Client: What is the target?

Consultant: It is a bacterial helix-turn-helix DNA-binding protein of the XRE family, or possibly one domain of it.

Client: The binder is a nanobody, with both chains numbered sequentially.

Target sequence: MNNVNLEKRLGAKIAYLRKTKRYSQEKLAEKSDISLVYIGDIERGDANPTLDKLKALANALEVEVMELFDFSF

Starting nanobody: QVQLVESGGGLVQPGGSLRLSCAASRSISSFNDVGWYRQAPGKERESVASHYSNGVTLYADSVKGRFTISRDNAKNTVYLQMNSLKPEDTAVYYCTTWDDRRGSDSWGQGTQVTVSS

Predicted structure:
């Protein structure tokens, strides 16, 4: 059962995907229309983003929403 | 600005183990993640393992259960323990760090791992 720290695992995956696009957090914030502070909270695992935020992130990262939850490479 | 030096590569038989080390020239605690990539001849580089500042580790599916990434912040060193090695693991392994604020990475020179009988 892989249930611990879903928010942290999501945050780590988002950071990985952002790195593959070579985006700073500020660039990802701009592309997703999410505040820089909230991007930081998401990547640290300190936020619980809404589905709309996840869709915006996926679009900015050019992936499907479901890939955000594939906690591998 | 950070220099990364990998070591611990070599020739090993299938089923064997190696432990790679990556020494950093300055504190690695300031980077959001540290990790390992590898590149086999004629292939694109791929992520192998990452250790994030929030404590999460991520692995490629092909190495899960066999490889373990760890870091020792006091020694500014990142490790990759590689067990149950397969010929498919043959590659140059690179240590990386990512600076979230700058949006950039740093890479070491790489260390060769060869798995062959």
């Amino acid at each position: 059962m892989n249930n611990v720290n879903l928010e942290k695992r999501l945050g780590a995956k988002i950071a990985y995907l952002r790195k593959t696009k070579r985006y700073s957090q500020e660039k990802l914030a701009e592309k997703s229309d999410i505040s820089l502070v909230y991007i930081g909270d998401i990547e640290r695992g300190d936020a619980n983003p809404t589905l709309d935020k996840l869709k915006a992130l996926a679009n900015a990262l050019e992936v499907e929403v479901m890939e955000l939850f594939d906690f591998s490479f | 600005q950070v220099q990364l030096v990998e070591s611990g590569g070599g020739l090993v038989q299938p089923g064997g183990s190696l432990r790679l080390s990556c020494a950093a020239s300055r504190s690695i605690s300031s980077f959001n993640d540290v990790g390992w990539y590898r590149q086999a001849p004629g292939k694109e580089r791929e992520s192998v393992a990452s250790h994030y500042s929030n404590g999460v580790t991520l692995y490629a599916d092909s190495v899960k259960g066999r490889f373990t990434i760890s870091r020792d912040n006091a020694k500014n060193t990142v490790y990759l323990q590689m067990n149950s090695l397969k010929p498919e693991d043959t590659a140059v392994y690179y240590c990386t760090t990512w600076d979230d604020r700058r949006g950039s990475d740093s890479w070491g020179q790489g260390t060769q791992v060869t798995v062959s009988s």

Where does it sit?

Consultant: Mainly along the target's helical stretch from Lys8 to Lys19, where basic side chains surround Ala12, Ala15 and Tyr16. The site extends to Glu43, Arg44 and a tail ending in Phe71, Ser72 and Phe73. None of these binders has been made or assayed, so all structures and binding effects are predictions.

Client: What does mutating serine 50 to glutamine do?

Consultant: It is predicted to boost binding greatly. Ser50, in CDR2, only grazes the target's Phe73. The longer glutamine rests against that ring and hydrogen bonds to the target's Lys19, so extra reach probably helps. The binder's Asp61 also gains a backbone hydrogen bond with Phe73. This mutant becomes the running best.

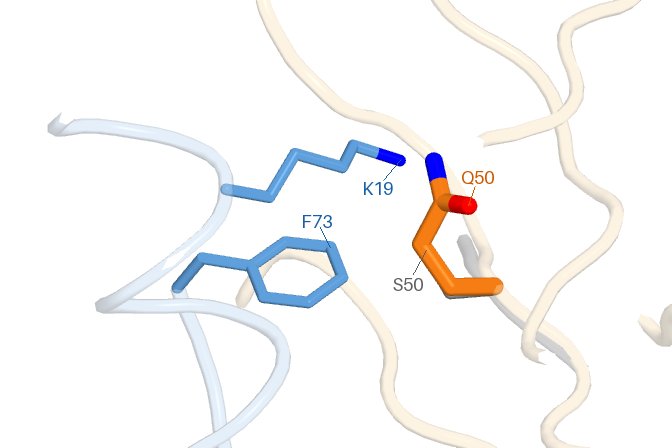
Serine 50 to glutamine near Lys19 and Phe73, with the old side chain gray, the new one orange and target residues blue. Here and below, any dashes link polar atoms that lie close in one sampled model; the discussion ignores those that don't recur across predictions.

Client: And tryptophan 98 to leucine?

Consultant: Predicted affinity decreases sharply, so tryptophan stays. This CDR3 ring lies against the target's Lys19 and Arg22, whereas the leucine mutant has no reliable placement. A broad aromatic face may suit those long, charged side chains better.

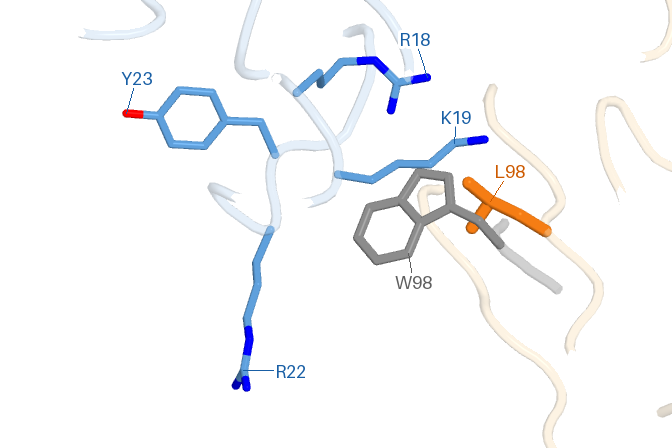
Tryptophan 98 to leucine, with the target's Arg18, Lys19, Arg22 and Tyr23.

Client: What about aspartate 33 to arginine with glycine 103 to leucine?

Consultant: The pair is predicted to be highly damaging and is dropped. Asp33, in CDR1, forms a salt bridge with the target's Lys19, while Gly103, in CDR3, skims target residues 22 to 24. The mutant's position is uncertain. Charge repulsion or added bulk could be responsible, but the effects cannot be separated.

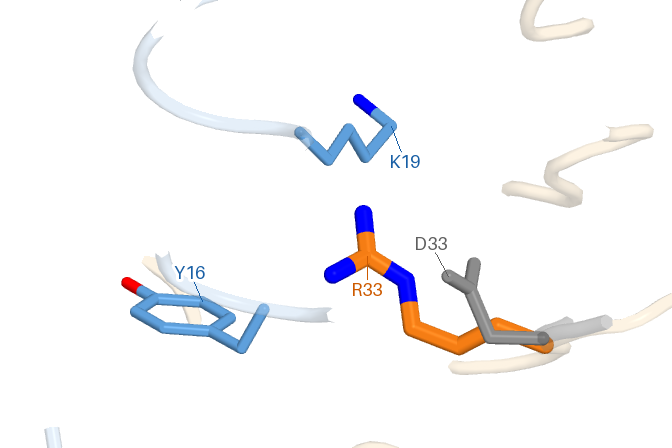
Aspartate 33 to arginine, with the target's Tyr16 and Lys19.

Client: How does asparagine 32 to glycine fare?

Consultant: It is predicted to bind worse, so asparagine remains. Neither residue at this CDR1 position touches the target consistently, and the binder's Ala60 actually gains contact with the target's Phe73. The contacts leave the loss unexplained.

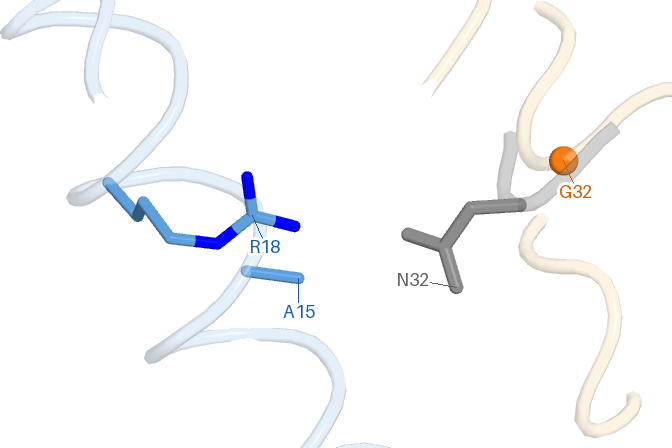
Asparagine 32 to glycine, with the target's Ala15 and Arg18.

Client: Valine 56 to leucine?

Consultant: That is predicted to diminish binding severely and is set aside. Val56, in CDR2, nestles against the target's Lys8, Arg9 and Ala12. With leucine, no dependable arrangement emerges, suggesting little spare room beside the helix.

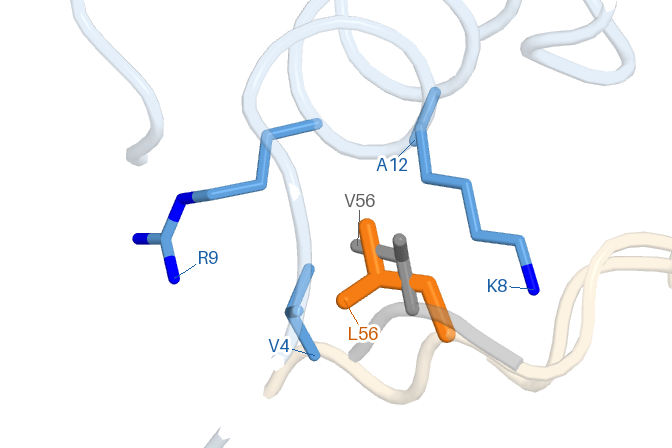
Valine 56 to leucine, with the target's Val4, Lys8, Arg9 and Ala12.

Client: What happens with tyrosine 59 to histidine?

Consultant: Predicted affinity increases, and histidine joins the running best. Both residues at this CDR2 position make the same backbone hydrogen bond to the target's Phe73, so the benefit may be indirect. The binder's Tyr37 gains a hydrogen bond to the target's Lys19, and its Asn54 switches backbone partners from Glu43 to Arg44, although its Leu58 loses touch with Ala12.

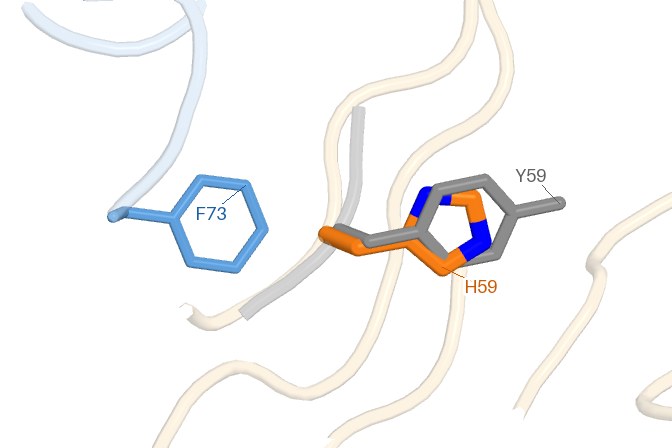
Tyrosine 59 to histidine, with the target's Phe73.

Client: And asparagine 32 to serine?

Consultant: This mutant is predicted to bind much worse and is discarded. Asn32 now brushes the target's Ala15, while serine makes no lasting contact. The binder's Tyr37 and Gln50 both lose hydrogen bonds to the target's Lys19. Given the glycine result, asparagine may help shape CDR1.

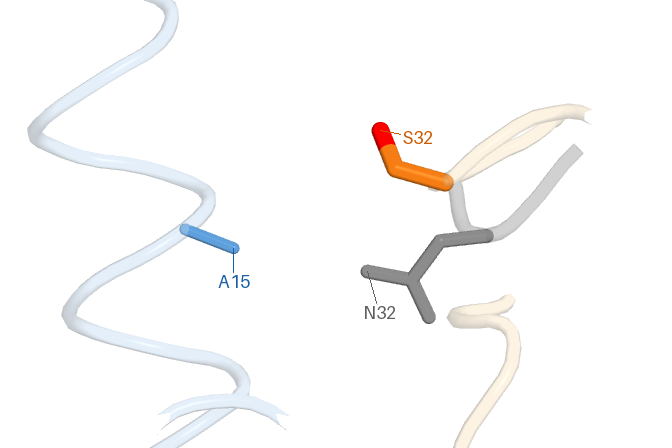
Asparagine 32 to serine, with the target's Ala15.

Client: What about aspartate 33 to serine together with valine 56 to alanine?

Consultant: The combination is predicted to be advantageous, and both mutations enter the running best. Ser33 gives up the salt bridge to the target's Lys19, and Ala56 keeps Lys8 and Arg9 but releases Ala12. The binder's Leu58 regains Ala12, and its Asn54 bonds to Glu43's backbone again, while Gln50 loses its bond to Lys19. CDR2 may settle more comfortably, but neither mutation can be credited alone.

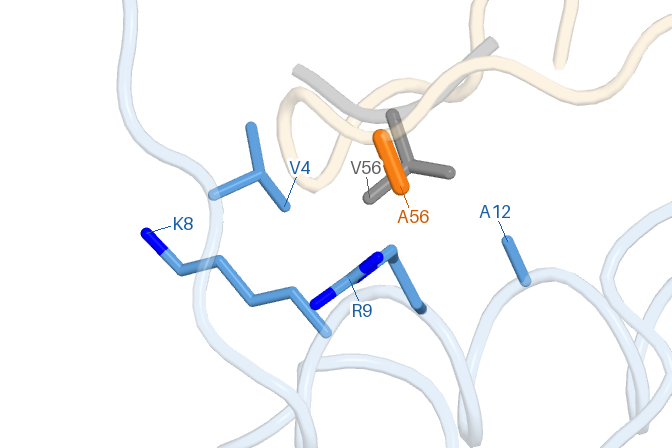
Valine 56 to alanine, with the target's Val4, Lys8, Arg9 and Ala12.

Client: Tyrosine 52 to tryptophan with asparagine 54 to serine?

Consultant: Predicted affinity decreases steeply, so neither is kept. In CDR2, tryptophan extends tyrosine's contact with the target's Ala12 to Ala15 and Tyr16. Serine, however, loses asparagine's hydrogen bonds to the backbone of Lys8 and Glu43. The nanobody shifts, and its His59 loses the bond to Phe73. Either mutation could be upsetting the fit.

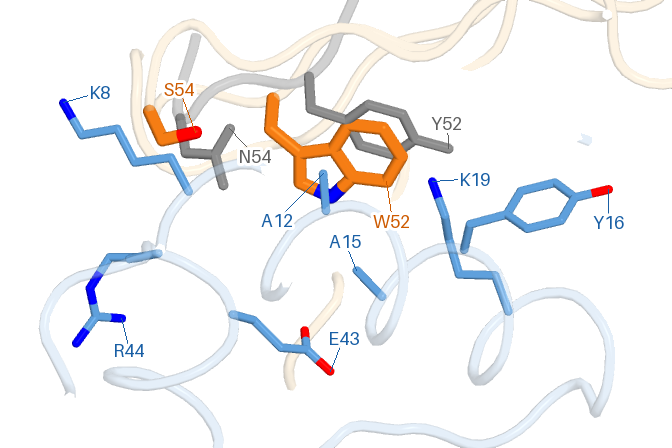
Tyrosine 52 to tryptophan and asparagine 54 to serine, with target residues including Lys8, Ala12, Ala15, Tyr16 and Glu43.

Client: How about tyrosine 52 to glycine with glycine 55 to asparagine?

Consultant: Together they are predicted to diminish binding greatly, and both are dropped. Gly52 loses the contact with the target's Ala12, and Asn55 holds nothing steadily where glycine grazed Val4. Removing the ring might leave a gap, or the CDR2 turn might need glycine's flexibility.

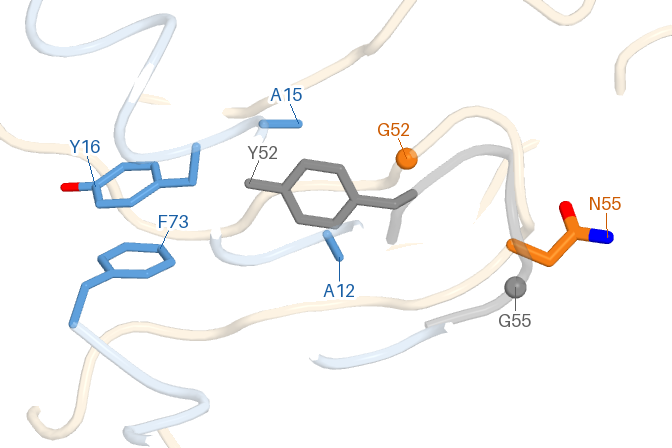
Tyrosine 52 to glycine and glycine 55 to asparagine, with the target's Ala12, Ala15, Tyr16 and Phe73.

Client: What does tryptophan 98 to glutamate do?

Consultant: It is predicted to be very damaging, so the running best stands. Tryptophan now covers the target's Ala15 and Lys19. Glutamate touches only Lys19, without a salt bridge, and the binder's Ala56 loses Lys8 and Arg9. As with leucine, the missing ring seems to matter.

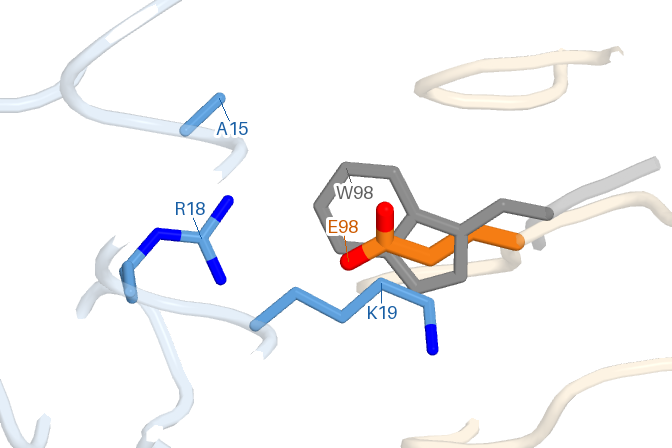
Tryptophan 98 to glutamate, with the target's Ala15, Arg18 and Lys19.

Client: And tyrosine 52 to asparagine with leucine 58 to phenylalanine?

Consultant: The mutant is predicted to bind far worse and is not retained. Tyr52 covers the target's Ala12, while Leu58, also in CDR2, bridges Ala12, Tyr16, Phe71 and Phe73. No convincing complex forms with the replacements. Both alter the fit to a hydrophobic patch, so either might be responsible.

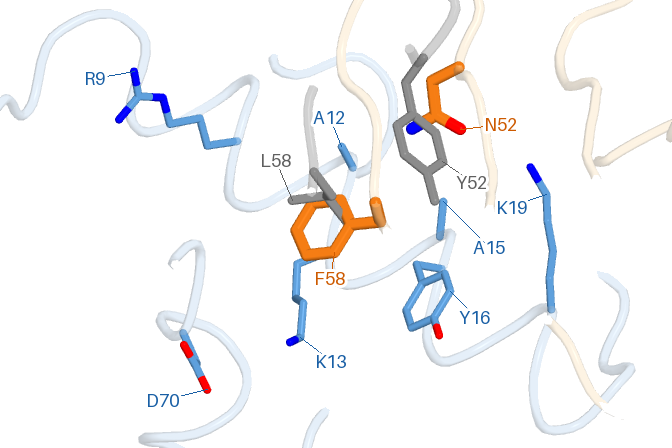
Tyrosine 52 to asparagine and leucine 58 to phenylalanine, with target residues including Arg9, Ala12, Ala15 and Tyr16.

Client: Alanine 56 to serine?

Consultant: Predicted affinity decreases substantially, and alanine stays. Serine trades alanine's packing against the target's Lys8 and Arg9 for a hydrogen bond to Lys8's backbone. The carbon portions of those side chains apparently prefer a nonpolar neighbor.

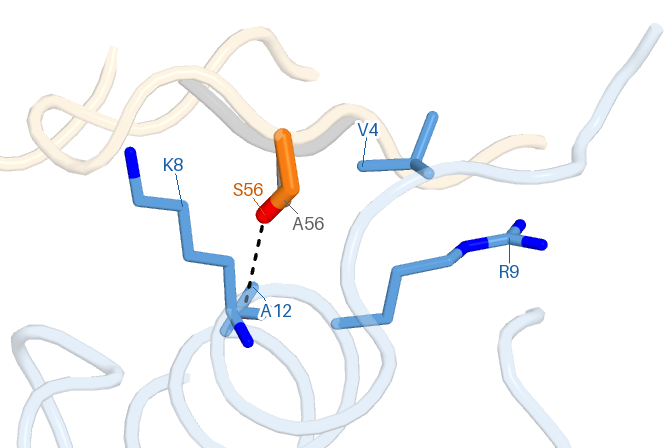
Alanine 56 to serine, with the target's Val4, Lys8, Arg9 and Ala12.

Client: What about tyrosine 52 to isoleucine with aspartate 105 to tryptophan?

Consultant: These are predicted to diminish binding sharply and are left out. Tyr52 sits on the target's Ala12, and Asp105, in CDR3, now forms a salt bridge with Lys19. Tryptophan cannot supply that charge, but the mutant has no trustworthy placement, and this pair alone cannot apportion the loss.

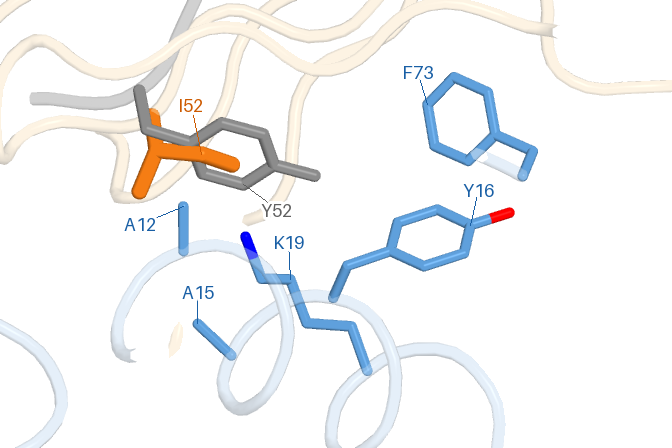
Tyrosine 52 to isoleucine, with the target's Ala12, Ala15, Tyr16, Lys19 and Phe73.

Client: And tyrosine 52 to isoleucine by itself?

Consultant: It is predicted to bind much worse, so tyrosine remains. Isoleucine still touches the target's Ala12, but the binder's Leu58 loses that contact, and its Ala56 leaves Lys8 and Arg9. Tyrosine's flat ring may help seat its neighbors. This mutation could account for the previous loss, leaving the effect at position 105 unknown.

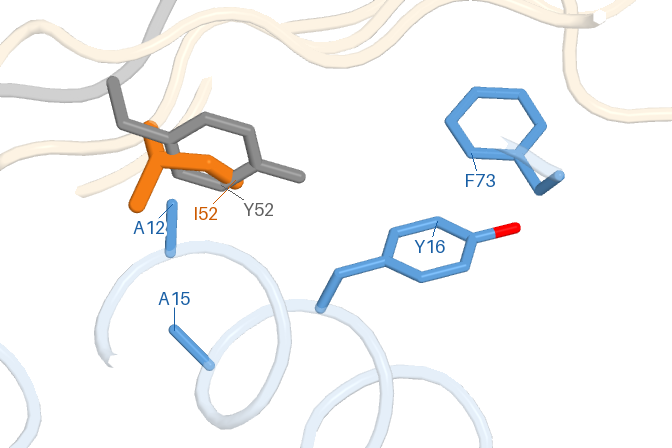
Tyrosine 52 to isoleucine alone, with the target's Ala12, Ala15, Tyr16 and Phe73.

Client: What happens with alanine 56 to aspartate?

Consultant: It is predicted to be severely damaging, and alanine is kept. Alanine's contacts with the target's Lys8 and Arg9 give way to an uncertain binding position. Despite their positive charges, this spot seems to need a small nonpolar group, consistent with the leucine and serine results.

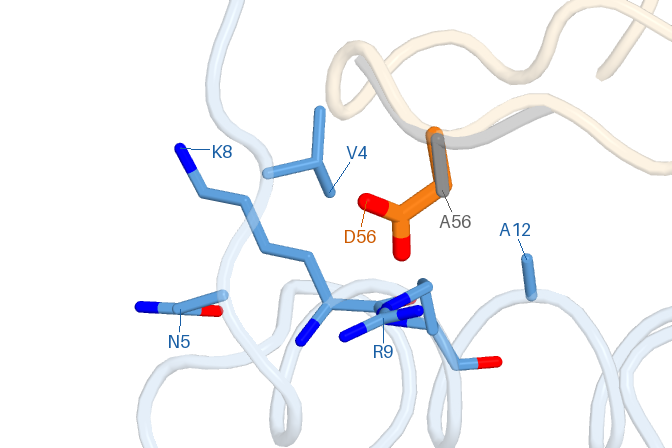
Alanine 56 to aspartate, laid onto the earlier design's pose, with the target's Val4, Asn5, Lys8, Arg9 and Ala12.

Client: Which design is best overall?

Consultant: The one combining serine 50 to glutamine, tyrosine 59 to histidine, aspartate 33 to serine and valine 56 to alanine. It is predicted to bind far better than the start, with a confidently modelled interface.

Final sequence: QVQLVESGGGLVQPGGSLRLSCAASRSISSFNSVGWYRQAPGKERESVAQHYSNGATLHADSVKGRFTISRDNAKNTVYLQMNSLKPEDTAVYYCTTWDDRRGSDSWGQGTQVTVSS

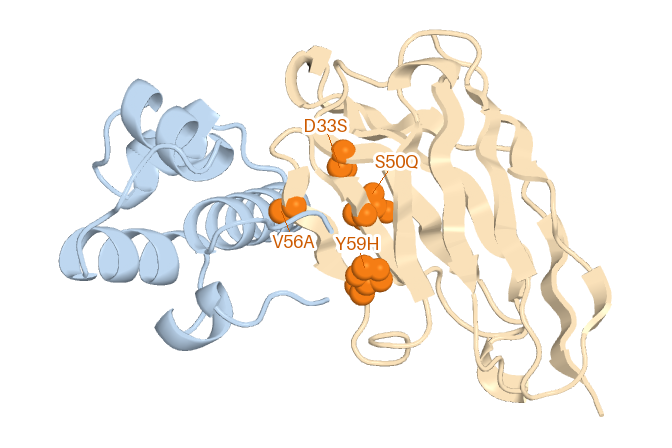
The whole final complex, with the target pale blue, the binder pale orange and side chains differing from the start as orange spheres.

Client: So what does this target want from a binder?

Consultant: The predictions favor a snug CDR2. That means Tyr52 over the target's Ala12, a small nonpolar residue at 56 against Lys8 and Arg9, and Leu58 linking the helix to the aromatic tail. The binder's Gln50 and the backbone of its His59 hold Phe73, while its Asn54 bonds to the backbone of Lys8 and Glu43. In CDR3, they favor Trp98 across the target's Ala15 and Lys19, with Asp100 and Asp105 pairing with Arg18 and Lys19, though neither aspartate is changed alone.

They argue against larger or polar residues at binder position 56, replacing Tyr52 or Trp98, and shrinking Asn32. Avoid adding acidic residues simply because the site is basic, since at 56 and 98 nonpolar fit appears to matter more.